Q: What is the target, and where is its site?

A: It is a DUF971 domain-containing protein from Pseudomonadota, possibly one domain of it. The site consists mainly of strands and loops near its N-terminus, plus a stretch from mid-chain.

Q: The target sequence is: MMNVPHEIRLNAERNVLTLVYADAIYDLSAEYLRVYSPSAEVRGHGVGQEILQTGKRFVQITNLVGAGNYALKICFSDGHDSGLYDWHYLHNLAIKHDILWQDYLTRLNDAACSREFDDQAKKTVHGCGTCGKH

The starting antibody Fv is: VH: QVQLQQSGAELVRPGTSVKISCKASGYTFTSYFMGWVKQRPGHGLEWIGDIYPRSGKTNYNEKFKGKATLTADTSSSTAYMQLSSLTSEDSAVYFCATSVFAVRYWGQGTTLTVSS VL: DIQMTQSSSSFSVSLGDRTTITCKASEDIVDWLAWFQQKPGNAPRLLISGATTLQTGVPSRFSGSGSGKDYTLSITSLQTEDVATYYCQQQLHLPRTFGGGTKLEIK

How should I read the outcomes?

A: Structures and binding changes alike come from a model's predictions, not from measurements. Each round is compared with the baseline, the best design so far. Binder residues are marked heavy or light and numbered sequentially along each chain.

Q: What is the expected binding outcome of heavy R54K+F101L?

A: Probably improved binding, so this becomes the baseline. Heavy Arg54 in CDR-H2 hydrogen-bonds to the target's Asp23 backbone, whereas lysine finds no lasting partner. In CDR-H3, heavy Leu101 rests against target His6, as phenylalanine does. These contacts don't explain the gain.

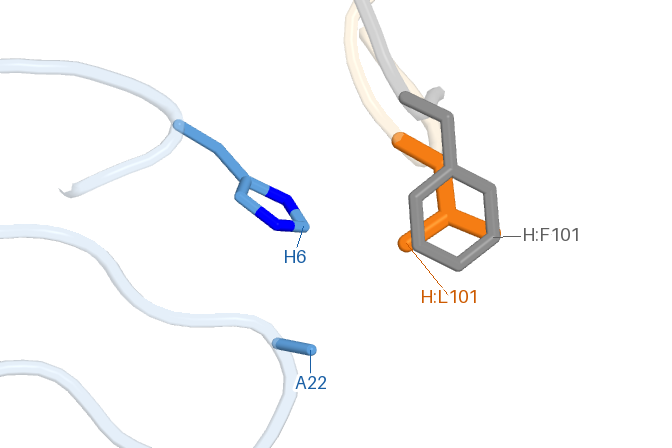
Heavy F101L near target His6 and Ala22, with the old side chain gray, the new one orange and target residues blue. Each close-up shows one of several predicted models, with close polar atoms joined by dashes; the text goes by what most predictions agree on, which may be fewer bonds.

Q: Would light V30L strengthen the predicted grip on the target?

A: No, it weakens it greatly. Light Val30 in CDR-L1 nestles against target Leu64, Val65 and Leu72, and with leucine the model cannot place the binder reliably. Both residues are hydrophobic, so the likely problem is fit: leucine is longer and branches farther out.

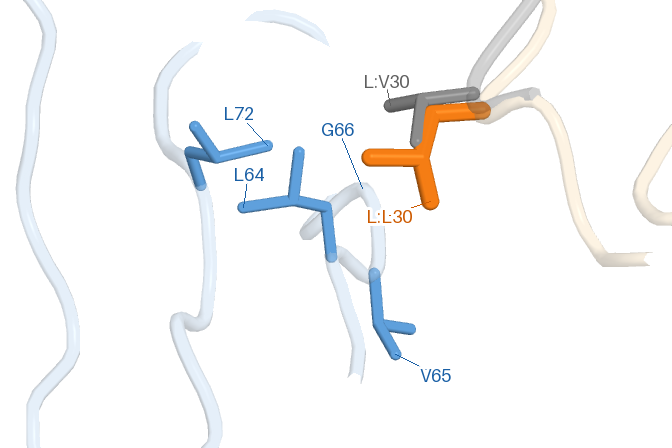
Light V30L, overlaid on the earlier pose, near target Leu64, Val65, Gly66 and Leu72.

Q: Does heavy F33W + light L92F damage the modelled interface?

A: Yes, binding likely suffers badly. Heavy Phe33 in CDR-H1 lies against target Arg9 and Ile25, and light Leu92 in CDR-L3 against target Ile8 and Leu64. The variant has no dependable pose. Either larger side chain could crowd a surface that is already filled.

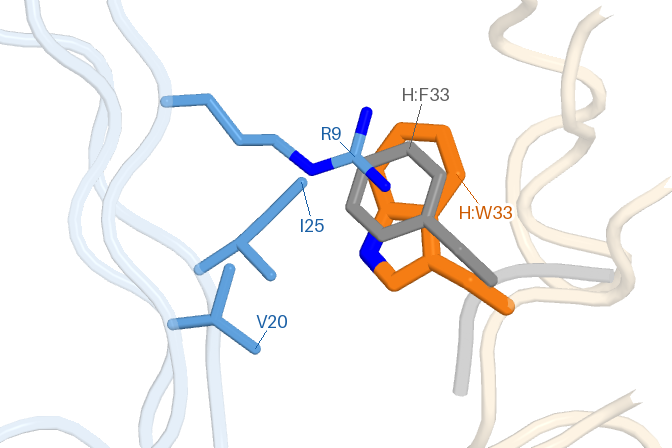
Heavy F33W, overlaid on the earlier pose, near target Arg9, Val20 and Ile25.

Q: Is heavy N59I + light D28Y predicted to bind better?

A: No, far worse. Heavy Asn59 in CDR-H2 only grazes target Arg9, and light Asp28 in CDR-L1 brushes target Asn63, Leu64 and Val65. With bulkier, less polar replacements, the docking becomes uncertain. Such faint original contacts don't explain so large a loss.

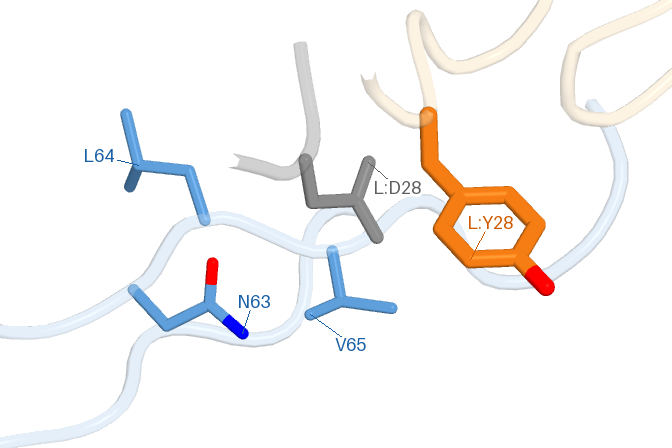
Light D28Y near target Asn63, Leu64 and Val65.

Q: Does heavy K57N + light Q91F weaken or strengthen computed binding?

A: It weakens it sharply. Heavy Lys57 in CDR-H2 forms a salt bridge with target Asp27, which neutral asparagine cannot. Light Gln91 in CDR-L3 skims target Ile8, while phenylalanine makes no stable contact. Heavy Leu101 also leaves target His6. Nothing new offsets these losses, but their separate costs are unclear.

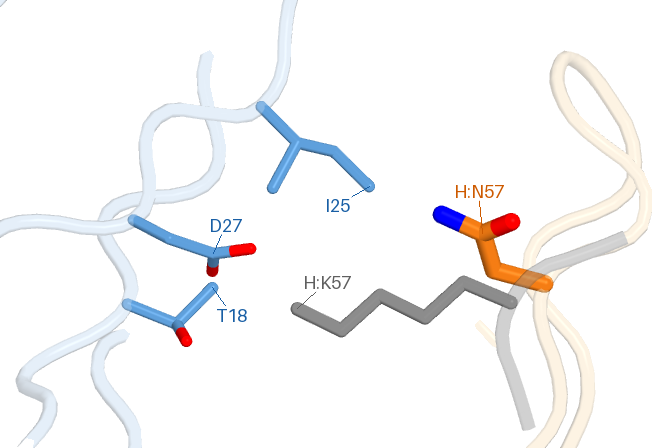
Heavy K57N near target Thr18, Ile25 and Asp27.

Q: What binding outcome is expected for heavy Y32T + light L92N?

A: Probably much diminished binding, with no trustworthy pose. Heavy Tyr32 in CDR-H1 hardly reaches target Ala22. Light Leu92 covers target Ile8 and Leu64 and shares a backbone hydrogen bond with target Leu10. Polar asparagine should suit that greasy patch poorly, though the threonine may contribute too.

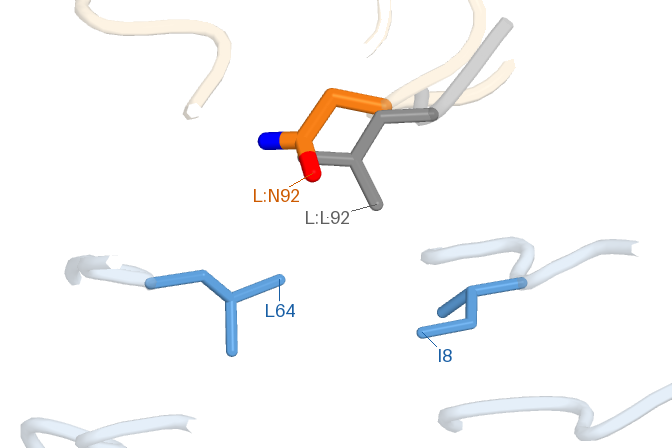
Light L92N, overlaid on the earlier pose, near target Ile8 and Leu64.

Q: Would heavy A102G + light H93F tighten the modelled grip?

A: No, it loosens it. Heavy position 102 in CDR-H3 has no persistent target contact as either residue. Light His93 in CDR-L3 grazes target Leu10 and Arg14, and phenylalanine settles onto Leu10. However, heavy Leu101 loses target His6, and light Leu94 loses its packing on target Asn11. The new contact may come at its neighbor's expense, or glycine may make CDR-H3 floppier.

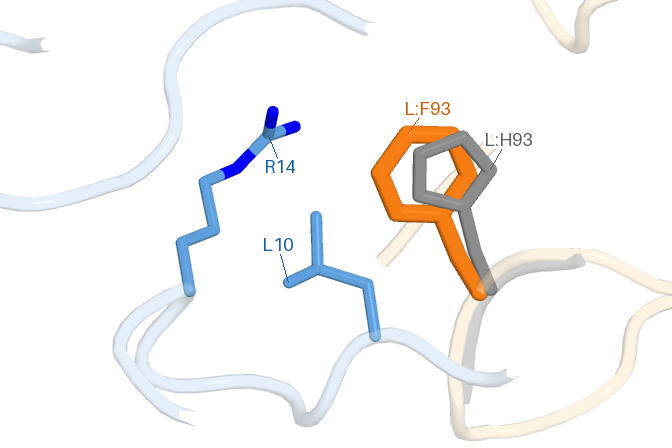
Light H93F near target Leu10 and Arg14.

Q: Can you tell me whether heavy N59Y + light D28V harms the predicted interface?

A: Yes, binding likely suffers. Heavy Tyr59 trades asparagine's faint touch on target Arg9 for a hydrogen bond to target Asp27, while light Val28 only brushes target Asn63. Elsewhere, light Trp32 loses its packing on target His6 and Glu7, and heavy Leu101 comes off His6. The added bond apparently does not compensate.

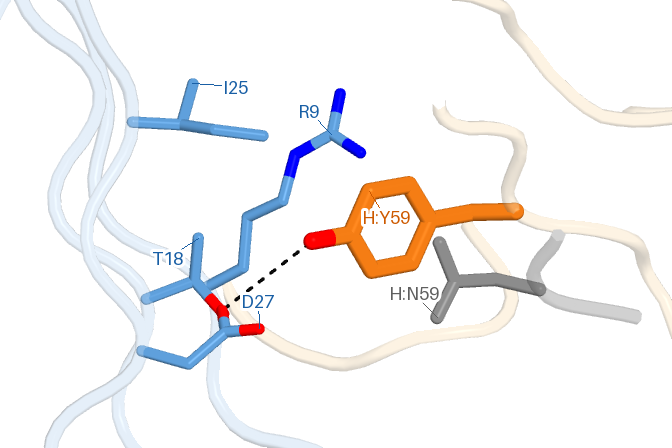
Heavy N59Y near target Arg9, Thr18, Ile25 and Asp27.

Q: Does heavy S31H+Y32H make the binder bind better in the model?

A: Yes, predicted binding goes up, and both substitutions join the baseline. The original CDR-H1 serine and tyrosine merely skim target Ala22. Heavy His31 now leans on target Asp23, while heavy His32 has no regular contact and heavy Leu101 loses target His6. Histidine's longer reach at 31 plausibly helps, but neither substitution is tested alone.

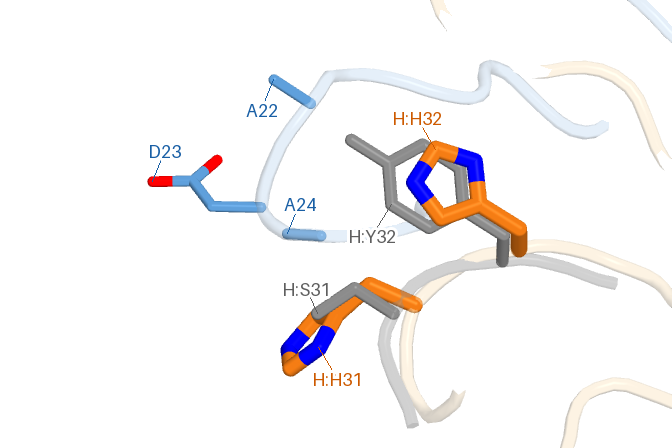
Heavy S31H+Y32H near target Ala22, Asp23 and Ala24.

Q: Is heavy L101K + light L94P expected to weaken or strengthen binding?

A: To weaken it severely, leaving the pose unresolved. Heavy Leu101 has no consistent contact in this baseline. Light Leu94 in CDR-L3 lies against target Arg9 and Asn11, and its backbone hydrogen-bonds to target Leu10. Proline could disrupt that pairing, though this round cannot separate its effect from the new charge.

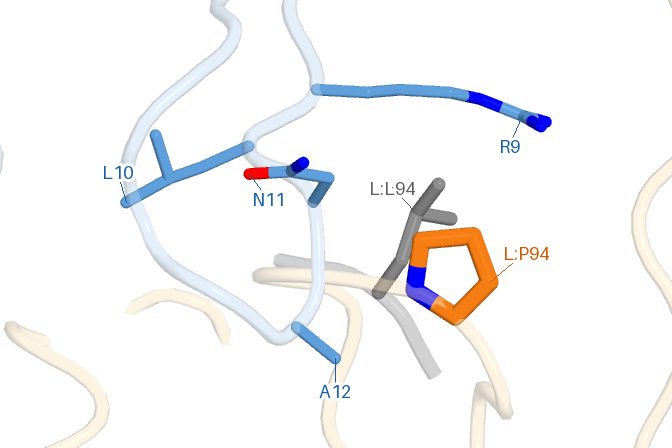
Light L94P near target Arg9, Leu10, Asn11 and Ala12.

Q: What should I expect for binding with heavy Y52V+K57H?

A: Probably a large drop. In CDR-H2, heavy Val52 keeps tyrosine's contact with target Ile25, but heavy His57 loses the salt bridge to target Asp27. The binder shifts, and heavy Phe33 picks up target Val20. The contacts don't reveal which substitution drives the loss.

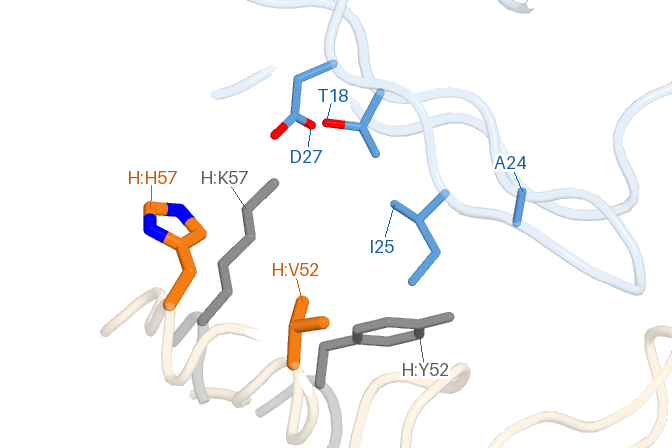
Heavy Y52V+K57H near target Thr18, Ala24, Ile25 and Asp27.

Q: Would light L94P alone strengthen the computed grip?

A: No, it weakens it drastically, and no convincing pose emerges. This substitution is therefore damaging without heavy L101K. Proline lacks a backbone NH and restricts the loop's shape, so it probably spoils the pairing with target Leu10, as well as removing leucine's packing on target Arg9 and Asn11.

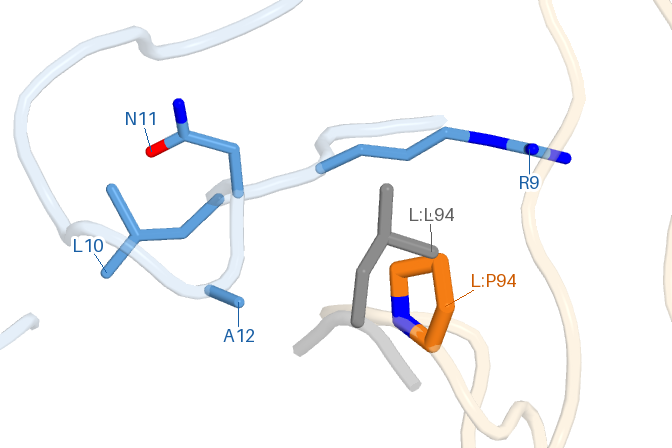
Light L94P near target Arg9, Leu10, Asn11 and Ala12.

Q: Does heavy D50Y + light Q91V damage the predicted interface?

A: Yes, binding likely suffers heavily, and the binder's placement becomes unreliable. Heavy Asp50 in CDR-H2 makes a salt bridge with target Arg9, whereas light Gln91 only just meets target Ile8. Replacing that acid with a large neutral ring is a plausible cause, although valine's share is unknown.

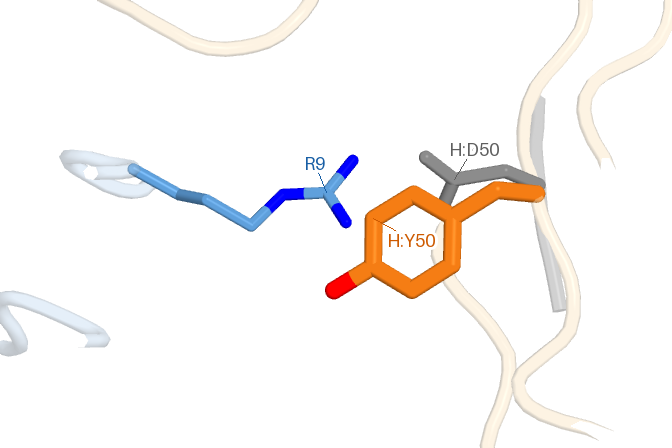
Heavy D50Y, overlaid on the earlier pose, near target Arg9.

Q: Is binding predicted to improve with heavy F33D + light D28L?

A: No, it gets much worse, with no settled pose. Aspartate might seem a partner for target Arg9, but it cannot replace heavy Phe33's broad packing on Arg9 and Ile25. Light Asp28 makes only glancing contacts, yet every variant replacing it has declined, so it could matter too.

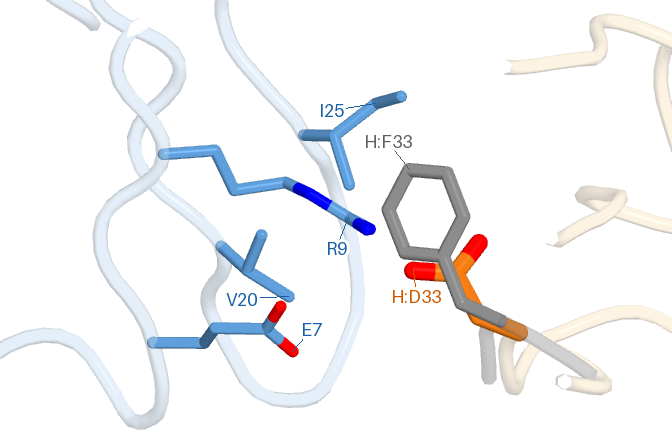
Heavy F33D, overlaid on the earlier pose, near target Glu7, Arg9, Val20 and Ile25.

Q: Does heavy Y52N weaken or strengthen modelled binding?

A: It strengthens it and is carried forward. Heavy Tyr52 presses on target Ile25, which asparagine only grazes. Meanwhile, heavy His31 gains a hydrogen bond to the target's Ala22 backbone, and heavy Phe33 adds target Thr18 and Val20. Heavy Lys57 loses its salt bridge to target Asp27, so that bridge looks dispensable here. A small polar residue may let CDR-H1 seat better, though size alone is no guarantee, given the decline with heavy Y52V+K57H.

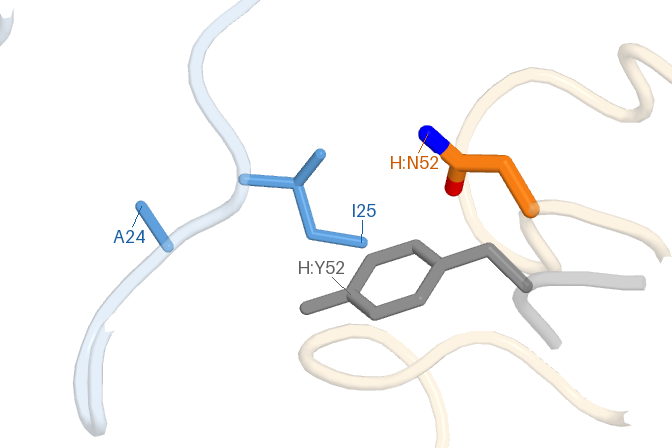
Heavy Y52N near target Ala24 and Ile25.

Q: Which design comes out best overall?

A: The one with heavy S31H+Y32H+Y52N+R54K+F101L and an unchanged light chain. Its interface is modelled with confidence, and its predicted binding is far better than the starting design's.

Its sequence is: VH: QVQLQQSGAELVRPGTSVKISCKASGYTFTHHFMGWVKQRPGHGLEWIGDINPKSGKTNYNEKFKGKATLTADTSSSTAYMQLSSLTSEDSAVYFCATSVLAVRYWGQGTTLTVSS VL: DIQMTQSSSSFSVSLGDRTTITCKASEDIVDWLAWFQQKPGNAPRLLISGATTLQTGVPSRFSGSGSGKDYTLSITSLQTEDVATYYCQQQLHLPRTFGGGTKLEIK

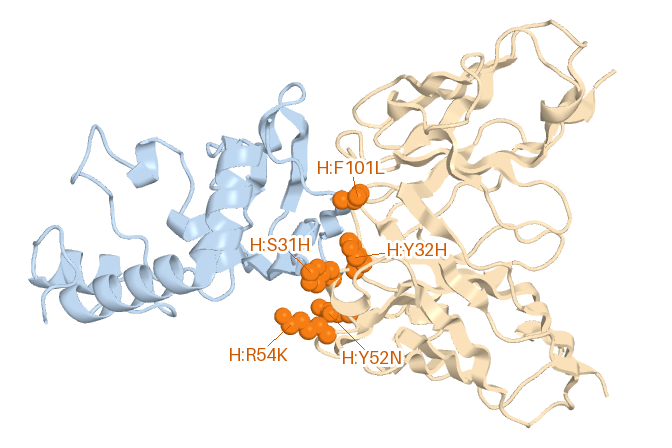
The final complex, with the target pale blue, the binder pale orange and side chains that differ from the start as orange spheres.

Q: What does this target want from a binder?

A: The predictions favor closely fitted hydrophobic residues on the light chain: compact Val30 against target Leu64, Val65 and Leu72, and Leu92 and Leu94 with their backbones paired to target Leu10. Light Trp32 spreads its ring over target Val4 through Ile8 and Trp87. Complementary charges accompany this packing, with heavy Asp50 meeting target Arg9, light Arg96 meeting target Glu7, and light Glu27 meeting target Arg14.

On the heavy chain, they favor Phe33 across target Arg9, Thr18, Val20 and Ile25, His31 hydrogen-bonding to the target backbone at Ala22 and Asp23, and a small polar Asn52. Heavy Leu101 and Ala102 supply nonpolar contact with target His6.

The clearest things to avoid are leucine at light 30 and proline at light 94, each predicted to be very harmful alone. Replacing heavy Phe33, heavy Asp50 or light Leu92 also looks risky, although that evidence comes only from paired substitutions.